A tryptophan on a helix marked one edge of the site on this target, an ABC transporter domain-containing protein. Much of the remaining site consisted of hydrophobic β-strands and the helices beside them.

Target sequence: MLDGKPLSSTGPDRIMVFQEGALFPWLNVQDNVEYGLKIAGIPKEKRNEISNRYLDMMQLTQFATSFTYQLSTGMKQRVAIARALVMDPDVLLMDEPFAALDAQTRDLLLVEMQLIWQKTKKTIVFVTHNVAEAVMLGTRVLVFSHRPATIKKEVKIDYRRPRVVEDENLLQYQKKILAELRPEVKK

Starting minibinder, 67 residues: MSLFDGPFFLVFMDDKALKIKKEINKLLQSKKDNEEEYEDIADLFKEVAKKYGVKATILPIRNKKKR

The predicted pose of the binder on its target:
């Protein structure tokens, strides 16, 4: 035990970086979402207030007492996002958050992520290999070489939200990104 | 497919992340100057968060190794 504190990092230049793991199967949805708040010592009444707000935003209120095995993959993803957001991060980084989803579930979550972003205005950054996902969500897209040492290009997407998969105007941005990638993805 | 297994994108949902973008460039250049690389985008982001004293959450979705 360091100075009577838990085994967490502490000090004058302390960095608050949380890396979320899998949902806890022994906790229901609400308890999963509240987990970090409970560890931070937030009283139950206040953490219920916070968690209920995010459950409502994620359309999960009716599943608050459900356990993770009762949830679809898309629902589990929304719980994980809610759990991250209740901690009020300055930056949320998601590593390929859509890779495990079927196309219909992914397309719905892409729309939902835009609505969540519009409501929270948090800095949200995600990694993807899919140009359609980048155009659906991005205001600014950095194109990396496969060796992540170099940013090859930057594309700004100045297009209204919410964006939907059927919007043919988004194809121009996909073409713009692909044209920027021509030396990397030669046909 | 070439060495680049399809496009790899870091996607910012707002334009307020310009400081993060600039710091990413500096950190990548510093690594290159030392003939080093980041193994994982999460490690890069941890350094960005440390430098600017910001609270960051990293949400890995699946174990894709190195992601």
């Amino acid at each position: 035990m360091l100075d009577g504190k838990p085994l967490s990092s502490t000090g004058p230049d302390r960095i608050m970086v949380f890396q979320e793991g899998a949902l806890f199967p022994w906790l229901n949805v609400q308890d999963n979402v509240e987990y970090g708040l409970k560890i931070a010592g937030i009283p139950k009444e206040k953490r219920n207030e916070i968690s209920n707000r995010y459950l409502d935003m994620m359309q999960l209120t009716q599943f608050a007492t459900s356990f993770t095995y009762q949830l679809s993959t898309g629902m589990k993803q929304r719980v994980a996002i809610a759990r991250a957001l209740v901690m009020d991060p300055d930056v949320l980084l998601m590593d390929e958050p859509f890779a495990a989803l079927d196309a219909q579930t992914r397309d719905l979550l892409l729309v939902e992520m835009q609505l969540i972003w519009q409501k929270t205005k948090k800095t949200i950054v995600f990694v993807t290999h899919n140009v359609a996902e980048a155009v659906m969500l991005g205001t600014r897209v950095l194109v990396f070489s496969h060796r992540p040492a170099t940013i090859k290009k930057e594309v700004k997407i100045d297009y209204r939200r919410p964006r939907v998969v059927e919007d043919e105007n988004l194809l121009q941005y996909q073409k713009k990104i692909l044209a920027e990638l021509r030396p990397e993805v030669k046909k | 497919m070439s060495l680049f297994d399809g496009p790899f994108f870091l996607v910012f949902m707002d334009d307020k992340a310009l400081k993060i973008k600039k710091e990413i460039n500096k950190l990548l250049q510093s690594k290159k100057d030392n003939e080093e690389e980041y193994e994982d985008i999460a490690d890069l982001f941890k350094e960005v968060a440390k430098k600017y004293g910001v609270k960051a959450t990293i949400l890995p979705i699946r174990n894709k190794k190195k992601r």

All structures and binding outcomes here were computed, not measured. In the starting model, the binder's first strand (F8 to F12) and second strand (A56 to I61) paired with target strands, while its M13 and D14 rested against that tryptophan, W117. Each round applied its swaps to the running best, initially this design.

## Round 1: F8->K, K32->Q

Binder F8 lay against target V127, H129 and F144, while K32 grazed target T150. The variant ranked about the same and was not kept. K8 retained the backbone bond to target F144 and formed a salt bridge with E96, and Q32 met target P148. Strand pairing may have mattered more here than the ring.

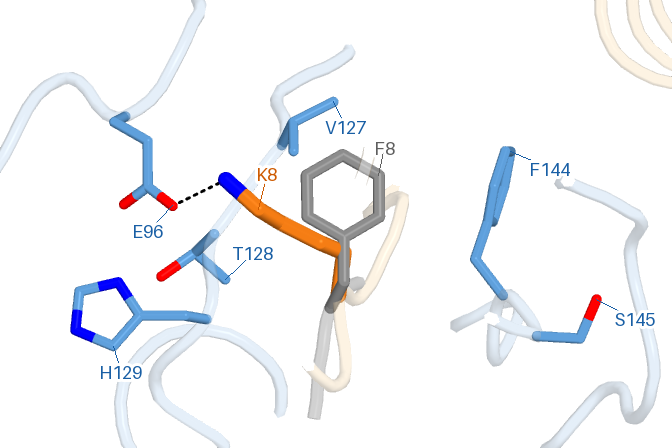
F8->K near target E96, V127, H129 and F144, with the old side chain gray, the new one orange and target residues blue. Here and below, any dashes link polar atoms that lie close in one sampled model; some don't hold up in repeat predictions, and the text doesn't count them.

## Round 2: F8->E, F45->Y

The same F8 ring was replaced, along with helical F45, which touched target L93. Predicted binding was essentially unchanged, so the start stayed. E8 held only its backbone bond to target F144, while Y45 hydrogen-bonded to the target backbone at M94 and V125. Position 8 again looked tolerant, though the tyrosine could have compensated.

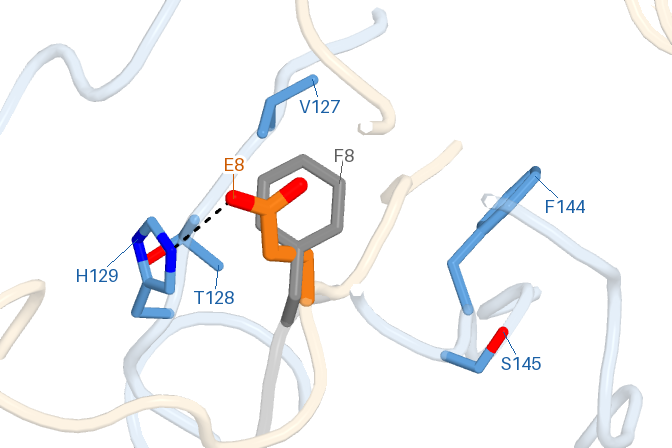
F8->E beside target V127, H129 and F144.

## Round 3: F12->R, L18->V, P60->A

Binder F12 covered target V125, R140 and L142, helical L18 touched R140, and P60 sat against target Q19 and E20. The result ranked level and was set aside. R12 bridged to target E154 but lay near the positive R140, perhaps offsetting the gain. V18 lost contact, and A60 made a backbone bond to target F18.

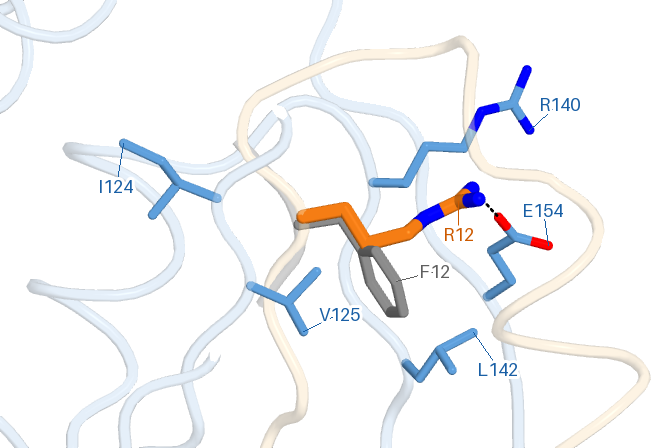
F12->R among target V125, R140, L142 and E154.

## Round 4: D40->R, K55->M, P60->R

In the binder's loops, D40 sat near the like-charged target D95, and K55 hydrogen-bonded to the target backbone at M87 and D88. P60 touched target Q19 and E20. The ranking hardly moved, leaving the start in place. R40 had no lasting contact, while M55 and R60 made only backbone bonds, to target D90 and F18 respectively. Relief of repulsion may have balanced the lost contacts.

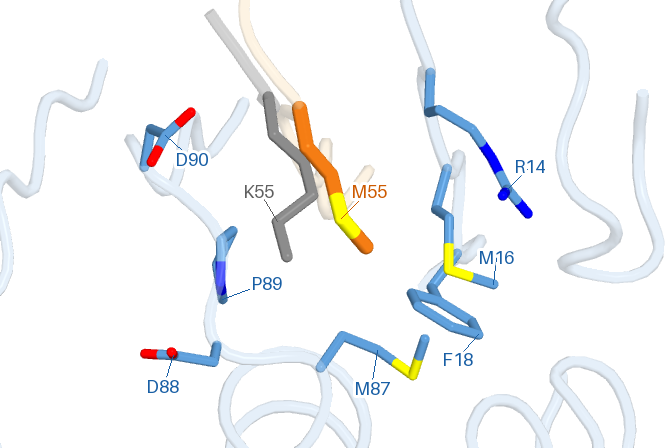
K55->M near target M87, D88, P89 and D90.

## Round 5: V11->Q, M13->F, K46->A

Binder V11 faced target F126 and A134, M13 nestled among target W117, I124 and L137, and helical K46 touched target V17. This design ranked worse and was dropped. The binder shifted and lost first-strand bonds to target T128 and F144, with F13 moving to K121 and K122. A polar residue in a greasy spot or a rigid ring replacing methionine could have been responsible, but no swap was isolated.

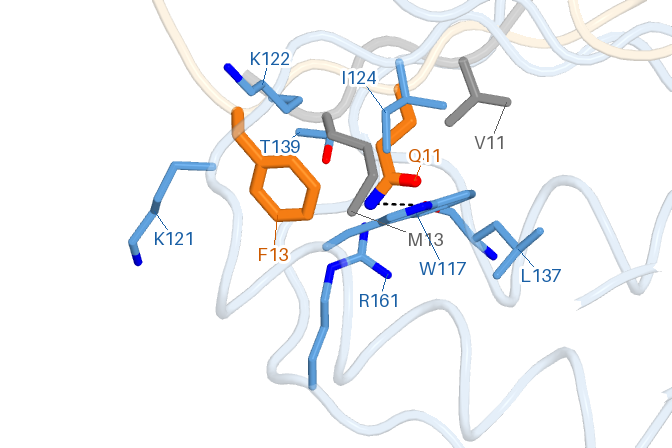
V11->Q and M13->F near target W117, K121, K122 and I124, with the old binder laid onto the new pose.

## Round 6: F8->G, M13->R, A17->L

These swaps replaced F8 beside target F144, M13 beside W117, and loop residue A17, which brushed target T123. Predicted binding was far weaker, and the start remained. The binder could not be placed reliably, so contacts offered no explanation. Glycine may have loosened the strand, or arginine may have suited methionine's hydrophobic niche poorly.

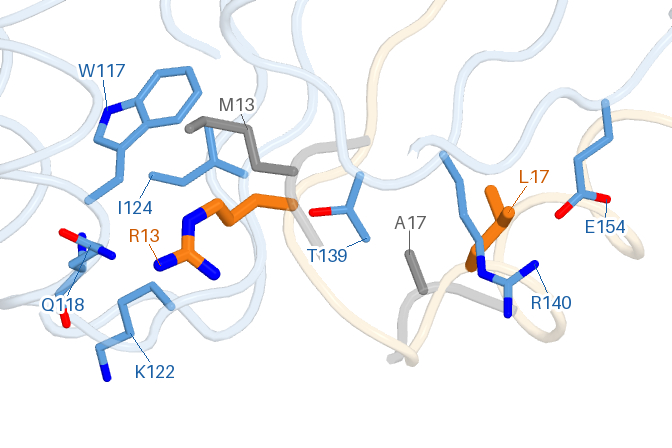
M13->R and A17->L with target W117, I124, T139 and R140.

## Round 7: T57->I, I61->F

On the second strand, T57 contacted target F18, A84, P89 and L92, and I61 touched target Q77 and P97. The pair came out ahead in the prediction and became the running best. I57 additionally reached target E20 and M87, while F61 added A80, M94 and a backbone bond to D95. Fuller coverage of this largely nonpolar surface probably helped, although the credit could not be divided.

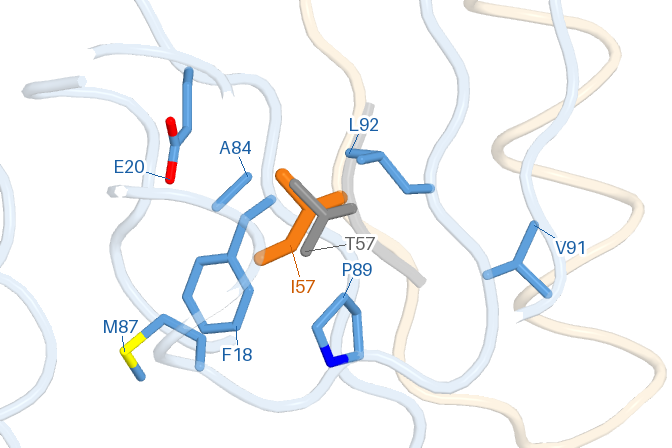
T57->I among target F18, A84, M87, P89 and L92.

## Round 8: I57->T, L59->D

Binder I57, beside target F18 and M87, reverted to threonine, and L59 was taken from among target I81, A84, L92 and M94. The variant ranked lower and was discarded. T57 touched less of the target, and D59 kept only a backbone bond to L93. The likely cost was putting a carboxylate at a hydrophobic pocket.

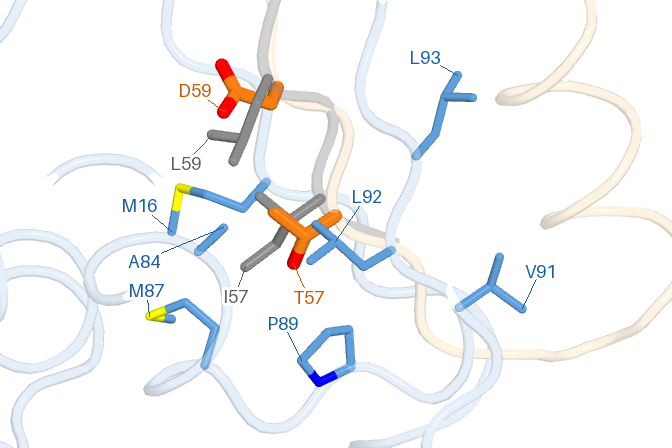
I57->T and L59->D near target A84, M87, L92 and L93.

## Round 9: V54->L, P60->K

Loop residue V54 leaned on target D90, and P60 on target Q19 and E20. Predicted binding was stronger, and both swaps were carried forward. L54 still touched D90, while K60 lay along target V17 and Q19 and made backbone bonds to F18 and E20. Replacing proline frees a backbone NH for pairing, but alanine and arginine had brought no gain in other combinations, so that was probably not the whole explanation.

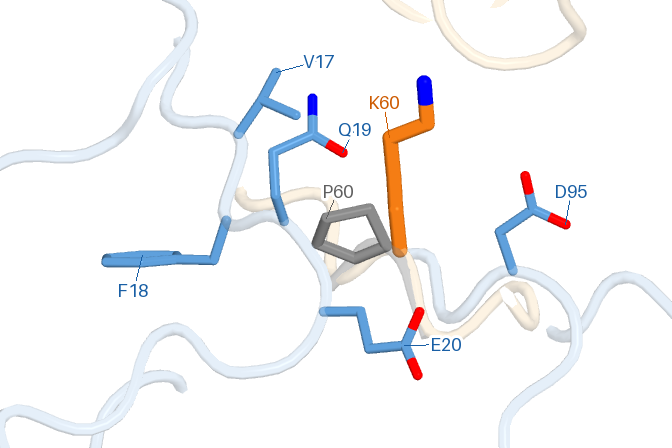
P60->K beside target V17, F18, Q19 and E20.

## Round 10: G6->K, K51->E

Loop residue G6 skimmed target H129, S145 and H146, and helical K51 had no consistent partner. The design roughly tied with the running best and was not adopted. K6 settled against target H129 and E51 stayed off the interface, suggesting that the added contact was worth little.

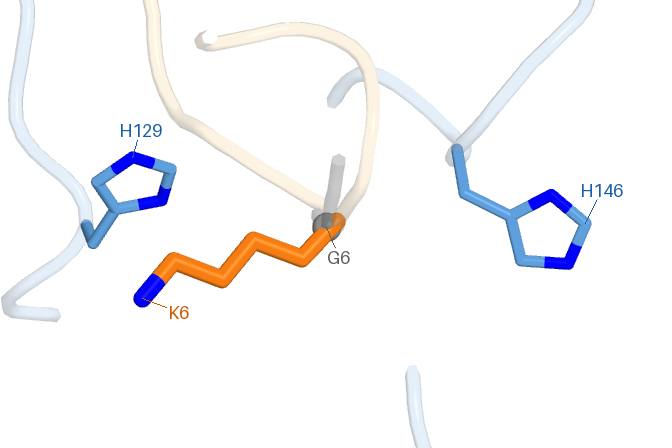
G6->K near target H129 and H146.

## Round 11: L10->Y, G53->F, L59->R

Binder L10 touched target V125, L142 and F144, G53's backbone bonded to target R14, and L59 filled the pocket by target I81 and M94. This set ranked far worse and was dropped. In a shifted pose, Y10 kept its neighbours and added target V127, but F53 and R59 lost steady contact. Charge at 59 was again a suspect, though losing the loop glycine or enlarging residue 10 could also have hurt.

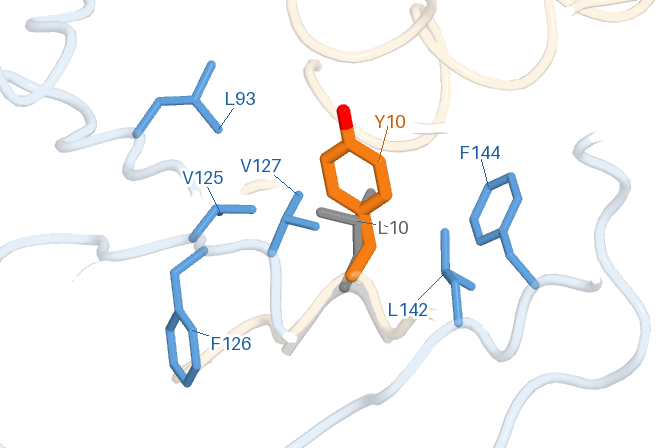
L10->Y among target V125, V127, L142 and F144.

## Round 12: G6->K, A17->V, N63->K

All three loop residues made only glancing contact: G6 around target H129, A17 with T123, and N63 with E20. The combination ranked higher and became the running best. K6 met target H129, binder V17 reached target R140 and L142, and K63 found no stable partner. Binder F4 also gained a backbone bond to target R147. Given round 10, valine's added nonpolar contact was a plausible but unproven contributor.

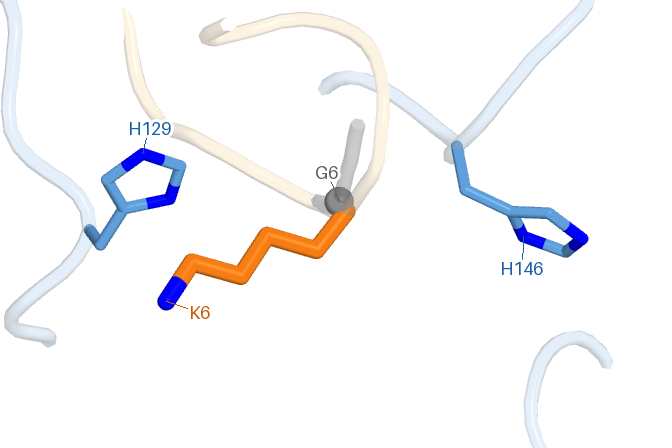
G6->K alongside target H129 and H146.

## Round 13: L3->N, I57->T

Near the binder's N-terminus, L3 touched target V127 and H129, while I57's target neighbours included M16, F18 and M87. Predicted binding held about steady, and neither swap was kept. N3 hydrogen-bonded to target D95, and T57 preserved the strand pairing but lost M16 and M87. Unless N3 compensated, this pointed toward F61 in round 7 and D59 in round 8 as the larger influences.

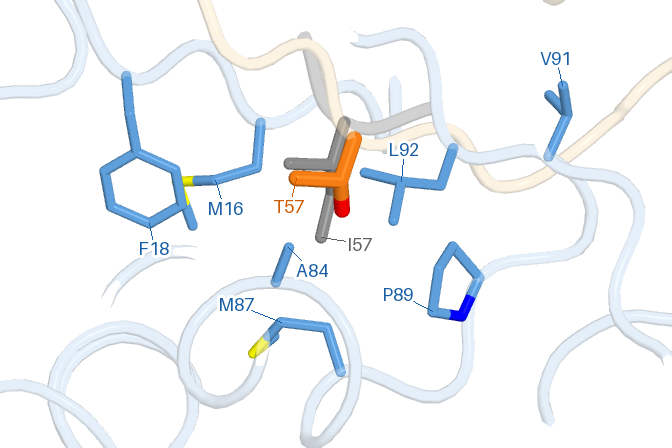
I57->T near target M16, F18, A84 and M87.

## Round 14: I58->D, F61->V, K63->W

Binder I58 lay against target V17 and L93, F61 against target Q77, M94 and P97, and K63 was free. The variant came out far behind in the prediction and was discarded. D58 stayed strand-paired but put a charge beside target L93, and V61 almost lost contact. W63 spread over target residues including Q77, F98 and L101, apparently too little to offset the hydrophobic losses on the strand.

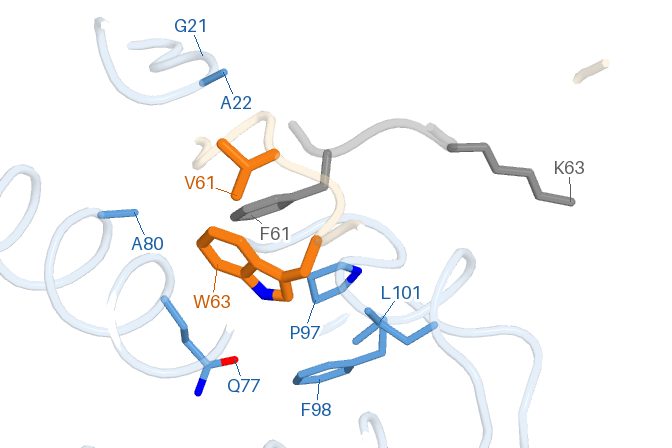
K63->W and F61->V near target Q77, P97, F98 and L101, with the old binder laid onto the new pose.

## Round 15: L10->Y, F12->V, Y38->D

Binder L10 and F12 shared target V125 and L142, while loop residue Y38 grazed target R147. Predicted binding was much weaker, so the running best stood. Y10 added target L93 and V127, V12 kept only backbone bonds, and D38 had no steady partner. Both designs with Y10 fared badly despite its extra contacts, hinting at crowding, but each carried other potentially costly swaps.

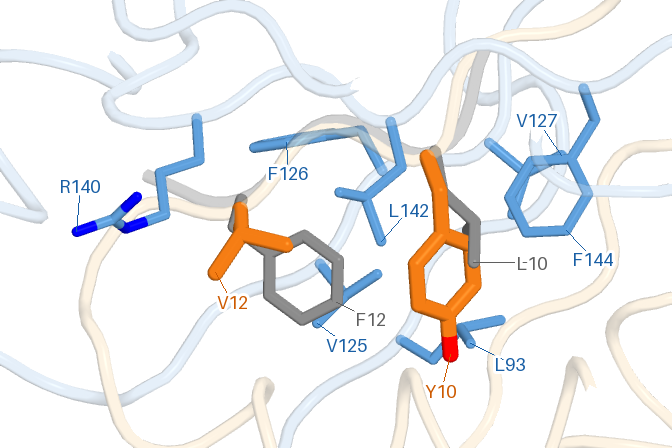
L10->Y and F12->V against target V125, R140, L142 and F144.

## Round 16: D14->Y, K63->R

Loop residue D14 touched target W117 and hydrogen-bonded to T123, while K63 remained unengaged. The design ranked about the same and was not kept. Y14 retained only a contact with T123, and R63 formed a salt bridge with target E96. These edge changes may have been minor or cancelled out.

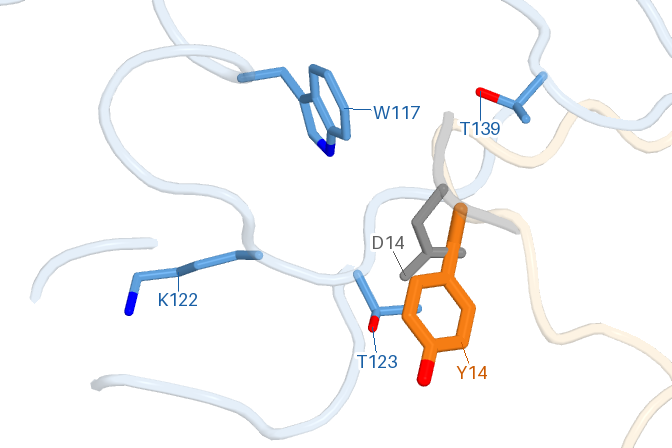
D14->Y beside target W117 and T123.

## What the predictions favored

The best design came from round 12 and ranked far better than the start. It carried G6->K, A17->V, V54->L, T57->I, P60->K, I61->F and N63->K.

Final sequence: MSLFDKPFFLVFMDDKVLKIKKEINKLLQSKKDNEEEYEDIADLFKEVAKKYGLKAIILKFRKKKKR

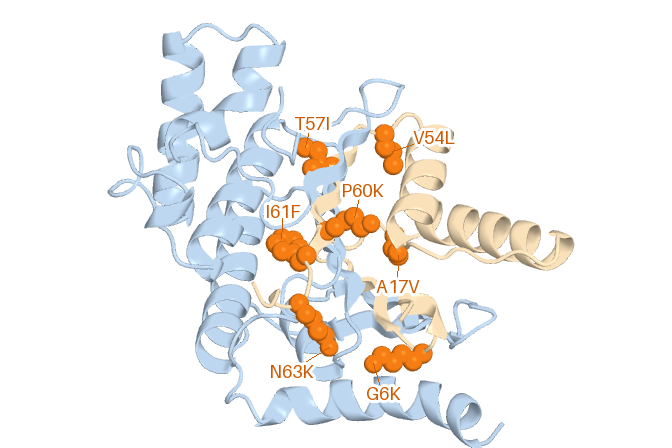
The final complex, with the target pale blue, the binder pale orange and side chains that differ from the start as orange spheres.

The predictions favored two binder strands paired with the target's backbone and lined with hydrophobic side chains. Around the first, that meant L10, V11, a long side chain at 12 and flexible M13 by target W117. Binder F9 sat among target V131, V143 and I177, but was never varied. On the second, it meant I58, L59 in the pocket by target I81 and M94, and an aromatic ring at 61. Position 57 accepted isoleucine or threonine, and binder V17 and K60 each belonged to a favored combination.

Charge was tolerated at binder positions 6, 8, 12, 60 and 63, though new salt bridges brought no clear gain. Because swaps came in groups, the warnings remained inferences: the predictions disfavored designs with charge at 13, 58 or 59, a polar residue at 11, a ring at 10, 13 or 53, or a small valine at 12 or 61.